The target was a tetratricopeptide repeat protein from Phycisphaerae, a helical protein whose binding site poses a mixed chemical problem. Aromatic and aliphatic side chains lie beside positively and negatively charged ones, so a binder has to bury greasy surface while giving each charged group a suitable partner. The binder was a nanobody, which met this surface mainly through its three variable loops (CDR1, CDR2 and CDR3). Residues are numbered sequentially along each chain, not by an antibody scheme.

Target sequence: MSNASDRLTKLQAMLERQPGDTFTLYAIGLEYKKAGDHERAIEHLDKVIQFDPGYCYAYYQKGQILETVGDIDAAKTVYQAGIASARAKGDAHALSELQGALQMIE

Starting nanobody: QVQLQESGGGLVQAGGSLRLSCAASGSTFSIDLMGWYRQAPGKQRELVAVINKNVSAYADSVKGRFTISRDNAKNTVYLQMDSLRPEDTAVYYCNALSRGFYGPDYWGQGTQVTVSS

Modelled complex:
């Protein structure tokens, strides 16, 4: 029987108590990424972005997963969206990281 | 970078209590989830408890006996361990999960808890 990690199970329970908590959604997405469940990872990262379009880390992580599965065009698109978000927010660190990631695959 | 320092471990008789502390220092601006894990000799590290700012969750084996709490002003997480049993004997590790681009998990060095019968 396949089991989620201990932390994933607890994060899911915590999310039930606070359904819109973007960090909990982000953390669940990272647990699925670690487990190699790229579809569920992206699903949760998309929910993070839906609740908070300024959550620059979520764009970066989604782009990384898309590169891993070979969808380079989608990765470029999501990195570009993250760059726009970082600029609007004035987050120079996030901007630099997202620009670097896009540059590596252009 | 985040650094975690555990304290409060030691030797205690069965039925007794201990309180562990874990202080976070360094660049702590993104820490939203902290927790405790434990590892007994020859076993895998297992989750004991986690807490975000308002919600906690526990392993079934410690539910009702252990309480995790957090002092955000001090960037410190606590584990109150009551009704201790010999099977609680382990090295207890503090963990922090931060939002960020790199190094999502931070770990302390561990503190030994030994419960004698």
């Amino acid at each position: 029987m396949s089991n989620a990690s201990d932390r994933l199970t607890k994060l899911q329970a915590m999310l039930e108590r606070q359904p819109g908590d973007t960090f909990t959604l982000y953390a669940i997405g990272l647990e699925y990424k670690k487990a190699g469940d790229h579809e569920r990872a992206i699903e949760h990262l998309d929910k993070v972005i839906q609740f908070d379009p300024g959550y620059c880390y979520a764009y970066y992580q989604k782009g990384q997963i898309l590169e891993t599965v070979g969808d380079i065009d989608a990765a470029k698109t999501v990195y570009q969206a993250g760059i726009a978000s970082a600029r609007a927010k004035g987050d120079a660190h996030a901007l630099s990281e997202l620009q670097g990631a896009l540059q590596m695959i252009e | 970078q985040v650094q975690l320092q555990e304290s409060g471990g030691g030797l205690v008789q069965a039925g007794g209590s201990l309180r562990l502390s874990c202080a976070a220092s360094g660049s702590t601006f993104s820490i939203d989830l902290m927790g405790w894990y434990r590892q007994a000799p020859g076993k895998q590290r297992e989750l004991v408890a986690v807490i975000n700012k308002n919600v906690s969750a526990y392993a079934d084996s410690v539910k009702g006996r252990f309480t995790i709490s957090r002092d955000n002003a001090k960037n410190t997480v606590y584990l109150q361990m009551d009704s201790l049993r010999p099977e609680d004997t382990a090295v207890y590790y503090c963990n922090a999960l931060s939002r960020g681009f790199y190094g999502p998990d931070y770990w302390g060095q561990g503190t030994q808890v030994t419960v004698s019968s």

All structures and binding effects described here were calculated; none was measured. Each variant was compared with the working design, meaning the best design reached by that point.

In the starting model, the binder's CDR3 carried much of the interface. Its Phe101 lay against the target's Tyr57, Tyr60, His93, Ala94 and Glu97, while its Asp105 formed salt bridges with the target's Arg7 and Lys34. CDR1 covered the target's Leu11 and Phe23, and CDR2 ran along Lys10, Met14, Arg17 and Gln18.

The first variant carried the mutation alanine 59 to aspartate, at the end of CDR2. Ala59 had made only marginal contact with the target's Lys10. The predicted effect on target engagement was comparable to the working design, which was kept. Asp59 still only grazed Lys10, and the binder's Val50 now reached the target's Met14. An acid near a lysine might be expected to help, but no salt bridge formed in the model, which probably explains the small effect.

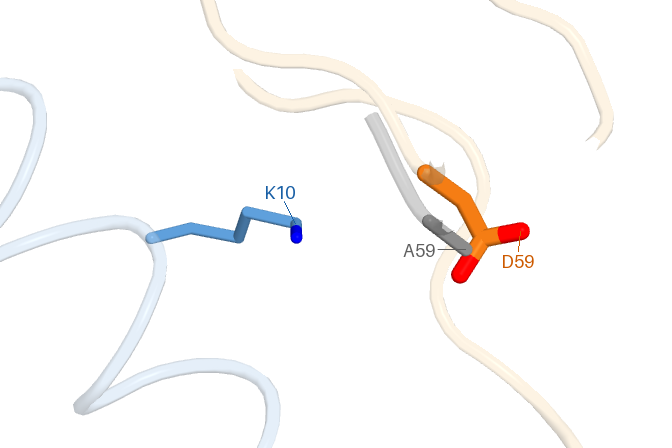
Close-up of alanine 59 to aspartate, with the old side chain in gray, the new one in orange and the target's Lys10 in blue. The close-ups each come from a single predicted structure, whose polar contacts are dashed; some don't hold up in repeat predictions, and the text doesn't count them.

The next variant changed aspartate 105 to methionine, in CDR3. Asp105 had bridged two basic target residues, Arg7 and Lys34. Swapping in methionine was predicted to leave the nanobody a far weaker binder of the target, and the mutation was dropped. The complex could not be modelled with confidence, so no new contacts can be described. The likely reason is the loss of negative charge: methionine is neutral and cannot form a salt bridge with either residue.

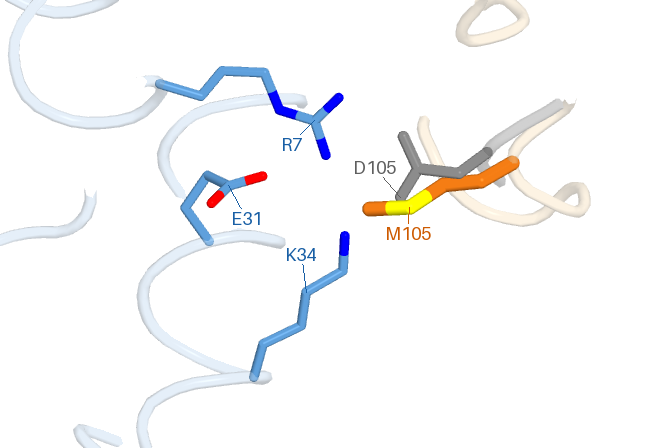
Close-up of aspartate 105 to methionine, with the variant laid onto the earlier design's pose and the target's Arg7, Glu31 and Lys34 drawn.

Tyrosine 58 to glutamine, in CDR2, was then tried. Tyr58 had made a hydrogen bond to the target's Lys10 through its backbone, not its side chain. The mutation's predicted effect on binding was null, and the working design stood. Gln58 kept the same backbone hydrogen bond. Since the recorded contact did not depend on the side chain, exchanging an aromatic ring for an amide plausibly mattered little.

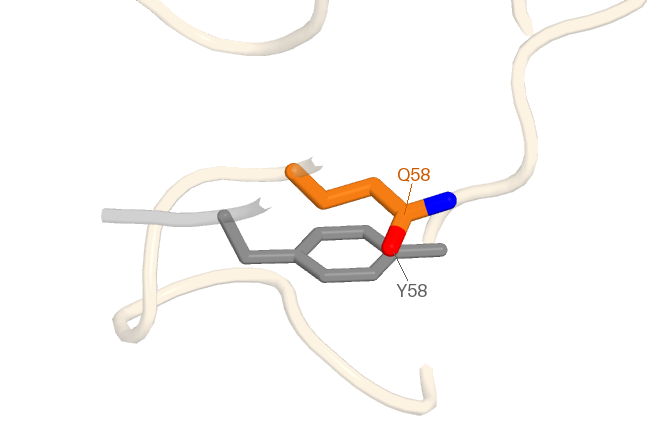
Close-up of tyrosine 58 to glutamine, where no target residue is close enough to be drawn.

Glycine 100 to serine followed, in CDR3. Gly100 had sat at the margin of the target's Tyr26, Tyr57 and Gln61. Carrying serine, the binder was predicted to be essentially unchanged in binding, and glycine was retained. Ser100 stood near the same three residues, with no firm contact to any of them. The added hydroxyl apparently found no useful partner, but it caused no evident clash either.

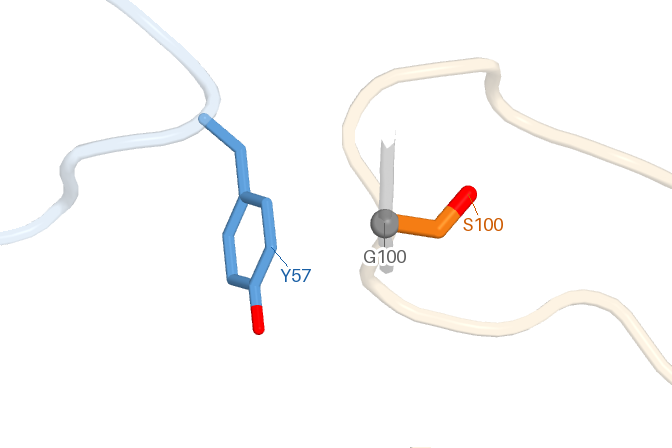
Close-up of glycine 100 to serine, with the target's Tyr57 drawn.

One position along from Phe101, tyrosine 102 was changed to arginine. Tyr102 had hydrogen-bonded to the target's Glu97 and rested against it. The predicted effect on target engagement was improved relative to the working design, and arginine 102 was carried forward. In the model, Arg102 formed a salt bridge with Glu97. A positive charge facing a glutamate is a natural match, and this probably accounts for the gain over a neutral tyrosine.

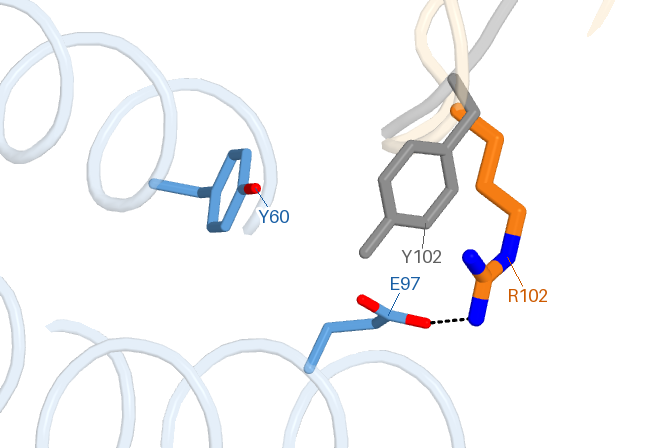
Close-up of tyrosine 102 to arginine, with the target's Tyr60 and Glu97 drawn.

Leucine 33 to tyrosine came next, in CDR1, with Asp32 beside it left in place. Leu33 had packed against the target's Leu11 and Phe23. Swapping in tyrosine was predicted to leave a far weaker binder, and leucine was kept. No reliable arrangement of the complex emerged, so the contacts of Tyr33 are unknown. The larger, more polar side chain may not have been accommodated in this setting, though the model does not show why.

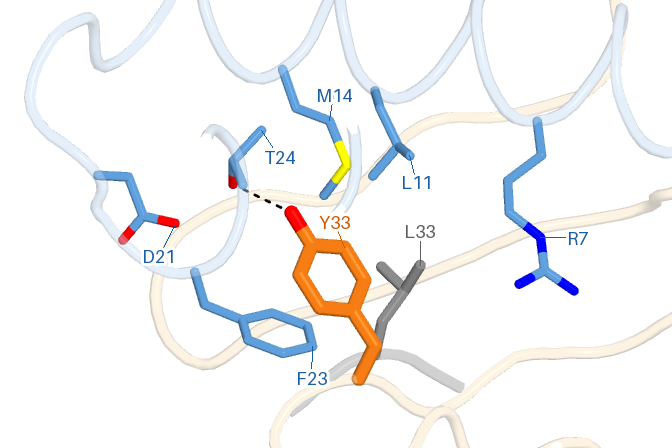
Close-up of leucine 33 to tyrosine, with the target's Arg7, Leu11, Met14, Asp21, Phe23 and Thr24 drawn.

In CDR2, valine 50 was changed to tryptophan. Val50 had lain at the fringe of the target's Arg7, Lys10 and Met14. The predicted effect on binding was strongly unfavorable, and the mutation was not kept. Again the prediction gave no dependable pose from which to read new contacts. Tryptophan is much larger than valine, so crowding at this position is a reasonable explanation, although unconfirmed.

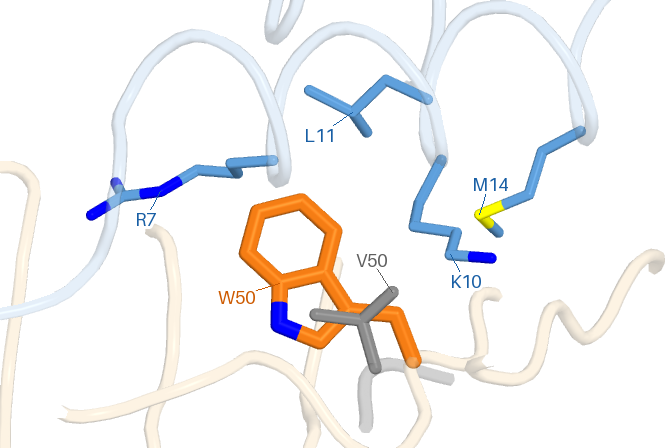
Close-up of valine 50 to tryptophan, with the target's Arg7, Lys10, Leu11 and Met14 drawn.

A double variant then combined aspartate 32 to glutamate with leucine 33 to tyrosine, both in CDR1. Asp32 had packed against the target's Phe23, and Leu33 against Leu11 and Phe23. Carrying both mutations, the binder was predicted to be greatly improved in binding, and the pair entered the working design. Glu32 still lay against Phe23. Tyr33 touched the target's Leu11, Met14 and Phe23 and hydrogen-bonded to Thr24. These gains came despite lost contacts elsewhere: Leu47 with Asp6, the Tyr58 backbone with Lys10, and Asn95 with Arg7. Tyrosine can pair a greasy ring with a polar hydroxyl, which suits this mixed patch. Tyrosine alone had failed in the same background, so the benefit depended on glutamate 32 being present; the contacts do not reveal how, and glutamate was not tested by itself.

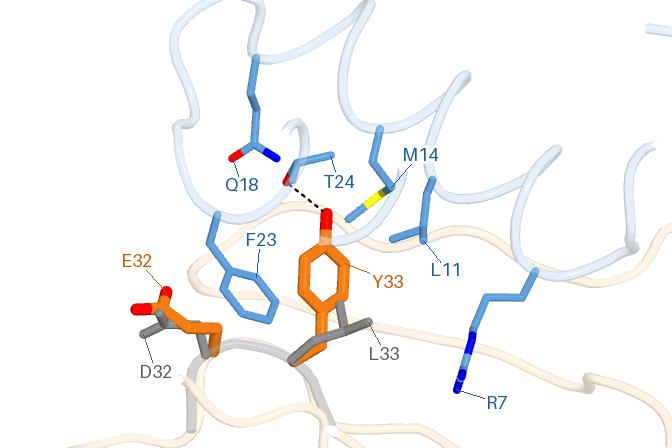
Close-up of leucine 33 to tyrosine with aspartate 32 to glutamate, with the target's Arg7, Leu11, Met14, Gln18, Phe23 and Thr24 drawn.

Position 102 was revisited with arginine 102 to phenylalanine. Arg102 now held a salt bridge to the target's Glu97 and a hydrogen bond to Tyr60. The predicted effect on target engagement was greatly reduced relative to the working design, and arginine stayed. Phe102 had only slight contact with the target's Tyr60 and Gln61. Two other contacts also vanished, between the binder's Tyr37 and the target's Arg7 and between Phe101 and Cys56. The uncharged ring could not replace the salt bridge, which is probably the main cost.

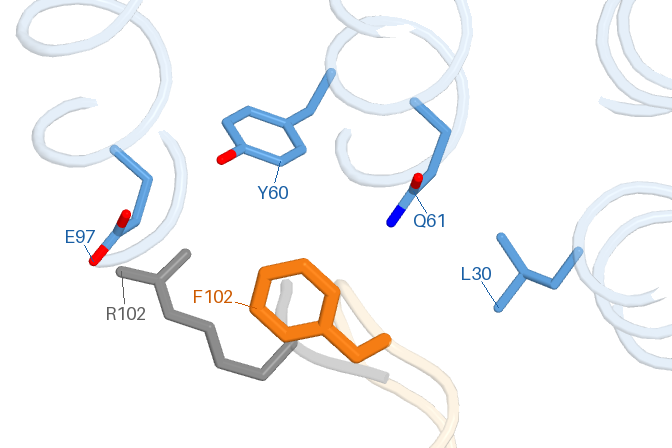
Close-up of arginine 102 to phenylalanine, with the target's Leu30, Tyr60, Gln61 and Glu97 drawn.

Asparagine 52 to serine was the next mutation, in CDR2. Asn52 had packed against the target's Met14 and hydrogen-bonded to Gln18. Swapping in serine was predicted to leave the nanobody a far weaker binder, and asparagine was retained. The variant had no confidently placed complex, so its contacts cannot be given. Serine is polar but shorter, and it may have been unable to maintain both interactions.

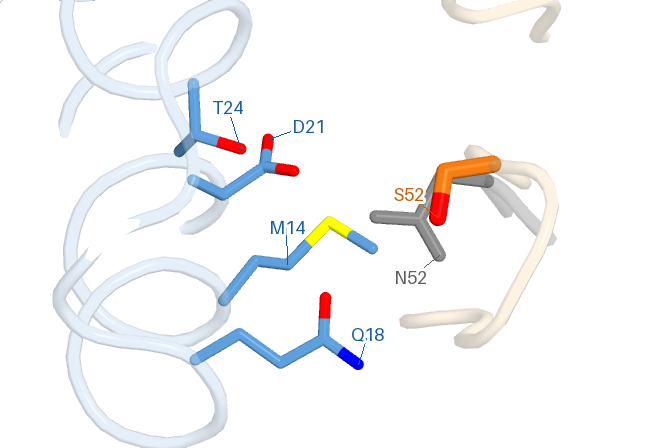
Close-up of asparagine 52 to serine, with the target's Met14, Gln18, Asp21 and Thr24 drawn.

Another double variant joined tyrosine 33 to leucine, restoring the original CDR1 residue, with phenylalanine 101 to proline in CDR3. Tyr33 had contacted the target's Leu11, Met14, Phe23 and Thr24, while Phe101 had packed against Cys56, Tyr57, Tyr60, His93, Ala94 and Glu97. The pair's predicted effect on binding was strongly unfavorable, and neither mutation was adopted. Leu33 kept only Leu11 and Met14. Pro101 kept Tyr57 and gained a backbone hydrogen bond to Gln61, while the binder's Arg99 lost its packing on Tyr57. Contacts from Leu47, Tyr58 and Asn95 to Asp6, Lys10 and Arg7 returned, evidently without compensating. The loss of a large aromatic surface at 101 is a plausible cause, but the two mutations cannot be separated here.

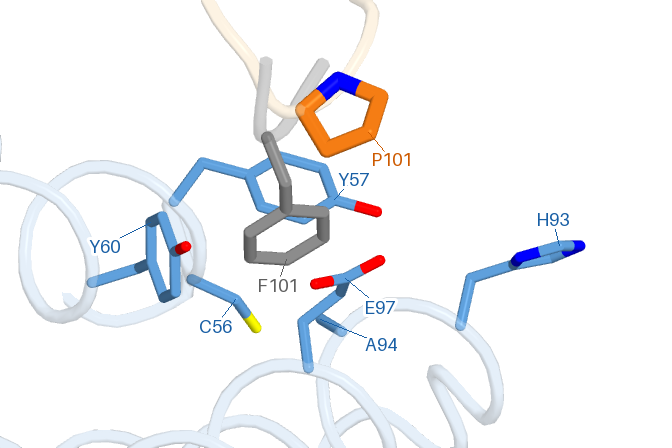
Close-up of phenylalanine 101 to proline, with the target's Cys56, Tyr57, Tyr60, His93, Ala94 and Glu97 drawn.

Tyrosine 33 to tryptophan was then tested alone, with glutamate 32 in place. Tyr33 had supplied both ring packing and the hydrogen bond to the target's Thr24. Carrying tryptophan, the binder was predicted to be severely impaired in binding, and tyrosine was kept. No confident model of the complex was obtained, so its new contacts are unknown. Tryptophan is aromatic too, but bulkier and without tyrosine's hydroxyl; either difference could have contributed.

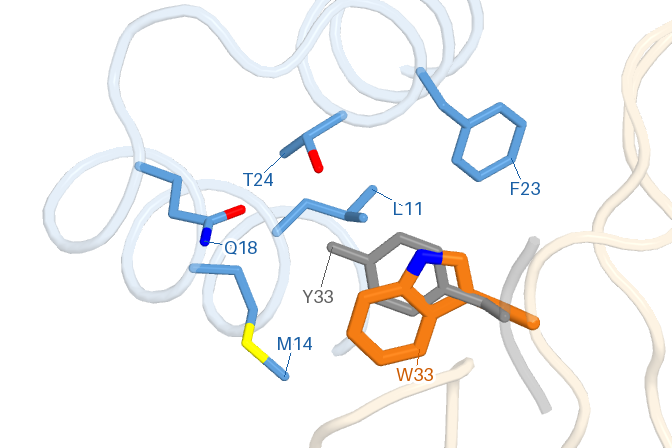
Close-up of tyrosine 33 to tryptophan, with the target's Leu11, Met14, Gln18, Phe23 and Thr24 drawn.

Proline 104 to isoleucine followed, near the end of CDR3. Pro104 had packed only on the target's Leu30. The predicted effect on target engagement was improved relative to the working design, and isoleucine 104 was carried forward. Ile104 touched Phe23 and Ala27 as well as Leu30, and the neighboring Arg102 now packed on the target's Tyr60. Isoleucine's larger aliphatic side chain probably covered more of this hydrophobic patch.

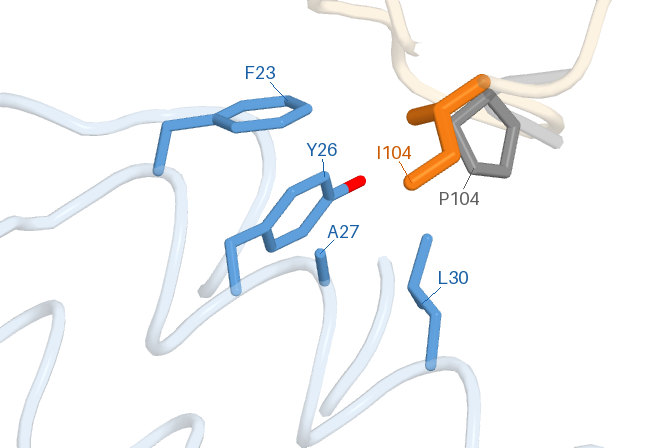
Close-up of proline 104 to isoleucine, with the target's Phe23, Tyr26, Ala27 and Leu30 drawn.

The following variant combined tyrosine 33 to proline with tyrosine 58 to threonine. Tyr33 still held its packing and its hydrogen bond to Thr24, whereas Tyr58 made only marginal contact with the target's Lys10. Swapping in the pair was predicted to leave a far weaker binder, and both tyrosines remained. The whole binder shifted on the target. Pro33 came only loosely near Arg7, Leu11 and Ala27, while Thr58 regained a backbone hydrogen bond to Lys10. Among other changes, Asn52 now bonded to Thr24, and Leu97 lost Phe23. Proline lacks both the aromatic ring and the hydroxyl, a likely handicap, though the paired mutations prevent a firm assignment.

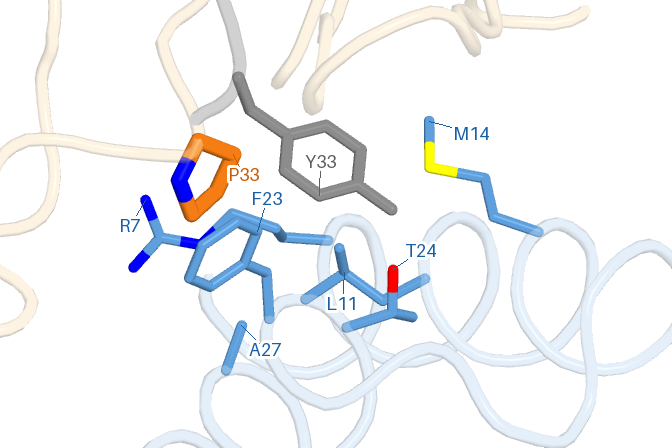
Close-up of tyrosine 33 to proline, with the target's Arg7, Leu11, Met14, Phe23, Thr24 and Ala27 drawn.

Arginine 102 to aspartate reversed the charge at that CDR3 position. Arg102 had bridged the target's Glu97 and both packed on and hydrogen-bonded to Tyr60. The predicted effect on binding was strongly unfavorable, and arginine was kept. Asp102 made only slight contact with Tyr60, and Ile104 lost its contacts with Phe23 and Ala27. An acid cannot form a salt bridge with glutamate and would tend to be repelled by it, which fits the result.

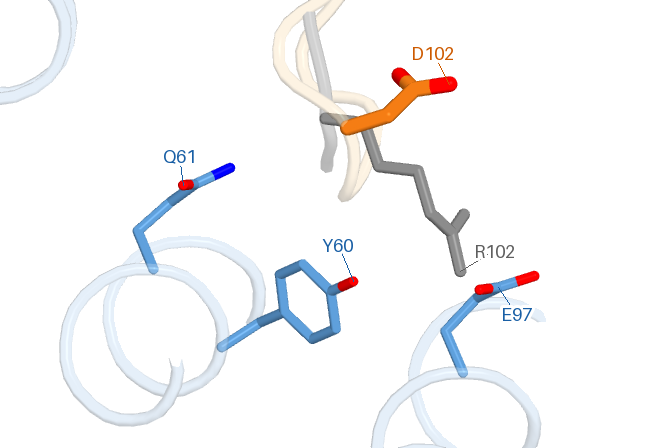
Close-up of arginine 102 to aspartate, with the target's Tyr60, Gln61 and Glu97 drawn.

Alanine 59 to glycine returned to the end of CDR2, where Ala59 still only skimmed the target's Lys10. Carrying glycine, the binder was predicted to be about unchanged in binding, and alanine stayed. Gly59 had the same marginal contact, although the binder's Asn95 regained a hydrogen bond to Arg7. So small a change at the interface's edge plausibly had little influence.

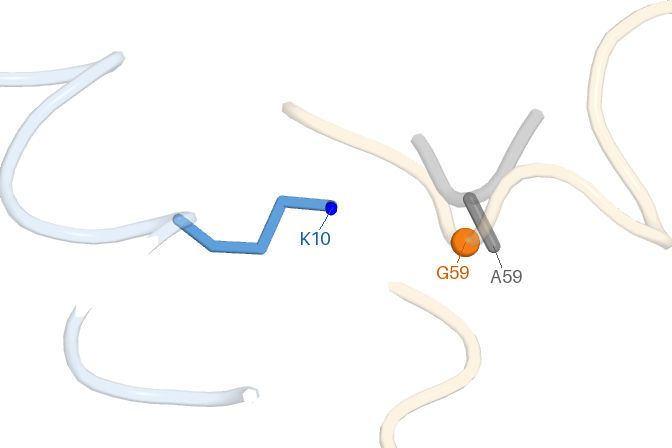
Close-up of alanine 59 to glycine, with the target's Lys10 drawn.

Asparagine 52 to valine tested the CDR2 position again. Asn52 had packed on the target's Met14 and hydrogen-bonded to Gln18. The predicted effect on target engagement was greatly reduced relative to the working design, and asparagine was retained. Val52 kept Met14 but not the bond to Gln18. Tyr33 also lost Met14 and Thr24, and Tyr37 lost Arg7, while a new salt bridge joined the binder's Lys53 to Asp21. Valine cannot hydrogen-bond through its side chain, so the lost polar contact probably contributed.

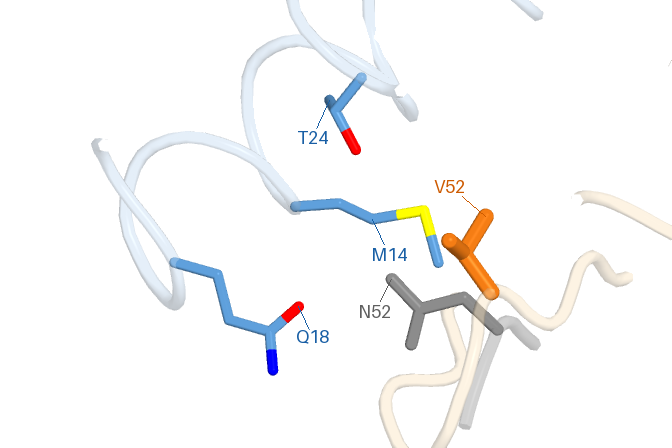
Close-up of asparagine 52 to valine, with the target's Met14, Gln18 and Thr24 drawn.

The best design overall therefore carried four changes from the start: glutamate 32, tyrosine 33, arginine 102 and isoleucine 104. It was predicted to bind far better than the starting nanobody, with a confidently modelled interface.

Final nanobody: QVQLQESGGGLVQAGGSLRLSCAASGSTFSIEYMGWYRQAPGKQRELVAVINKNVSAYADSVKGRFTISRDNAKNTVYLQMDSLRPEDTAVYYCNALSRGFRGIDYWGQGTQVTVSS

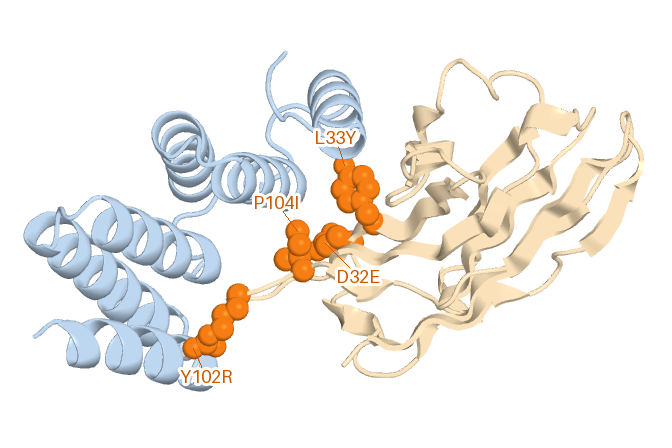
The whole final complex, with the target in pale blue, the binder in pale orange and the side chains that differ from the start as orange spheres.

Taken together, the predictions favored a binder that matched each part of this mixed surface separately. At binder position 102, they favored a positive charge facing the target's Glu97; neutral tyrosine was weaker, and phenylalanine and aspartate were much worse. At 105, they favored an acid between Arg7 and Lys34, with neutral methionine disfavored. Position 33 appeared to want tyrosine, which could both pack on Leu11, Met14 and Phe23 and bond to Thr24, but only with glutamate at 32. Tryptophan failed there; leucine and proline also fared badly, though each was tested alongside another mutation. Position 52 favored asparagine, able to reach both Met14 and Gln18, over serine or valine. At 104, an aliphatic side chain broad enough to cover Phe23, Ala27 and Leu30 was preferred to proline. Phenylalanine 101 filled the aromatic region around Tyr57 and Tyr60, and keeping it seems prudent, although its only replacement was tested in a pair. Tryptophan at 50 was best avoided. Positions 59 and 100 tolerated the small changes tried, as did 58 when changed to glutamine, so they offered little evident leverage.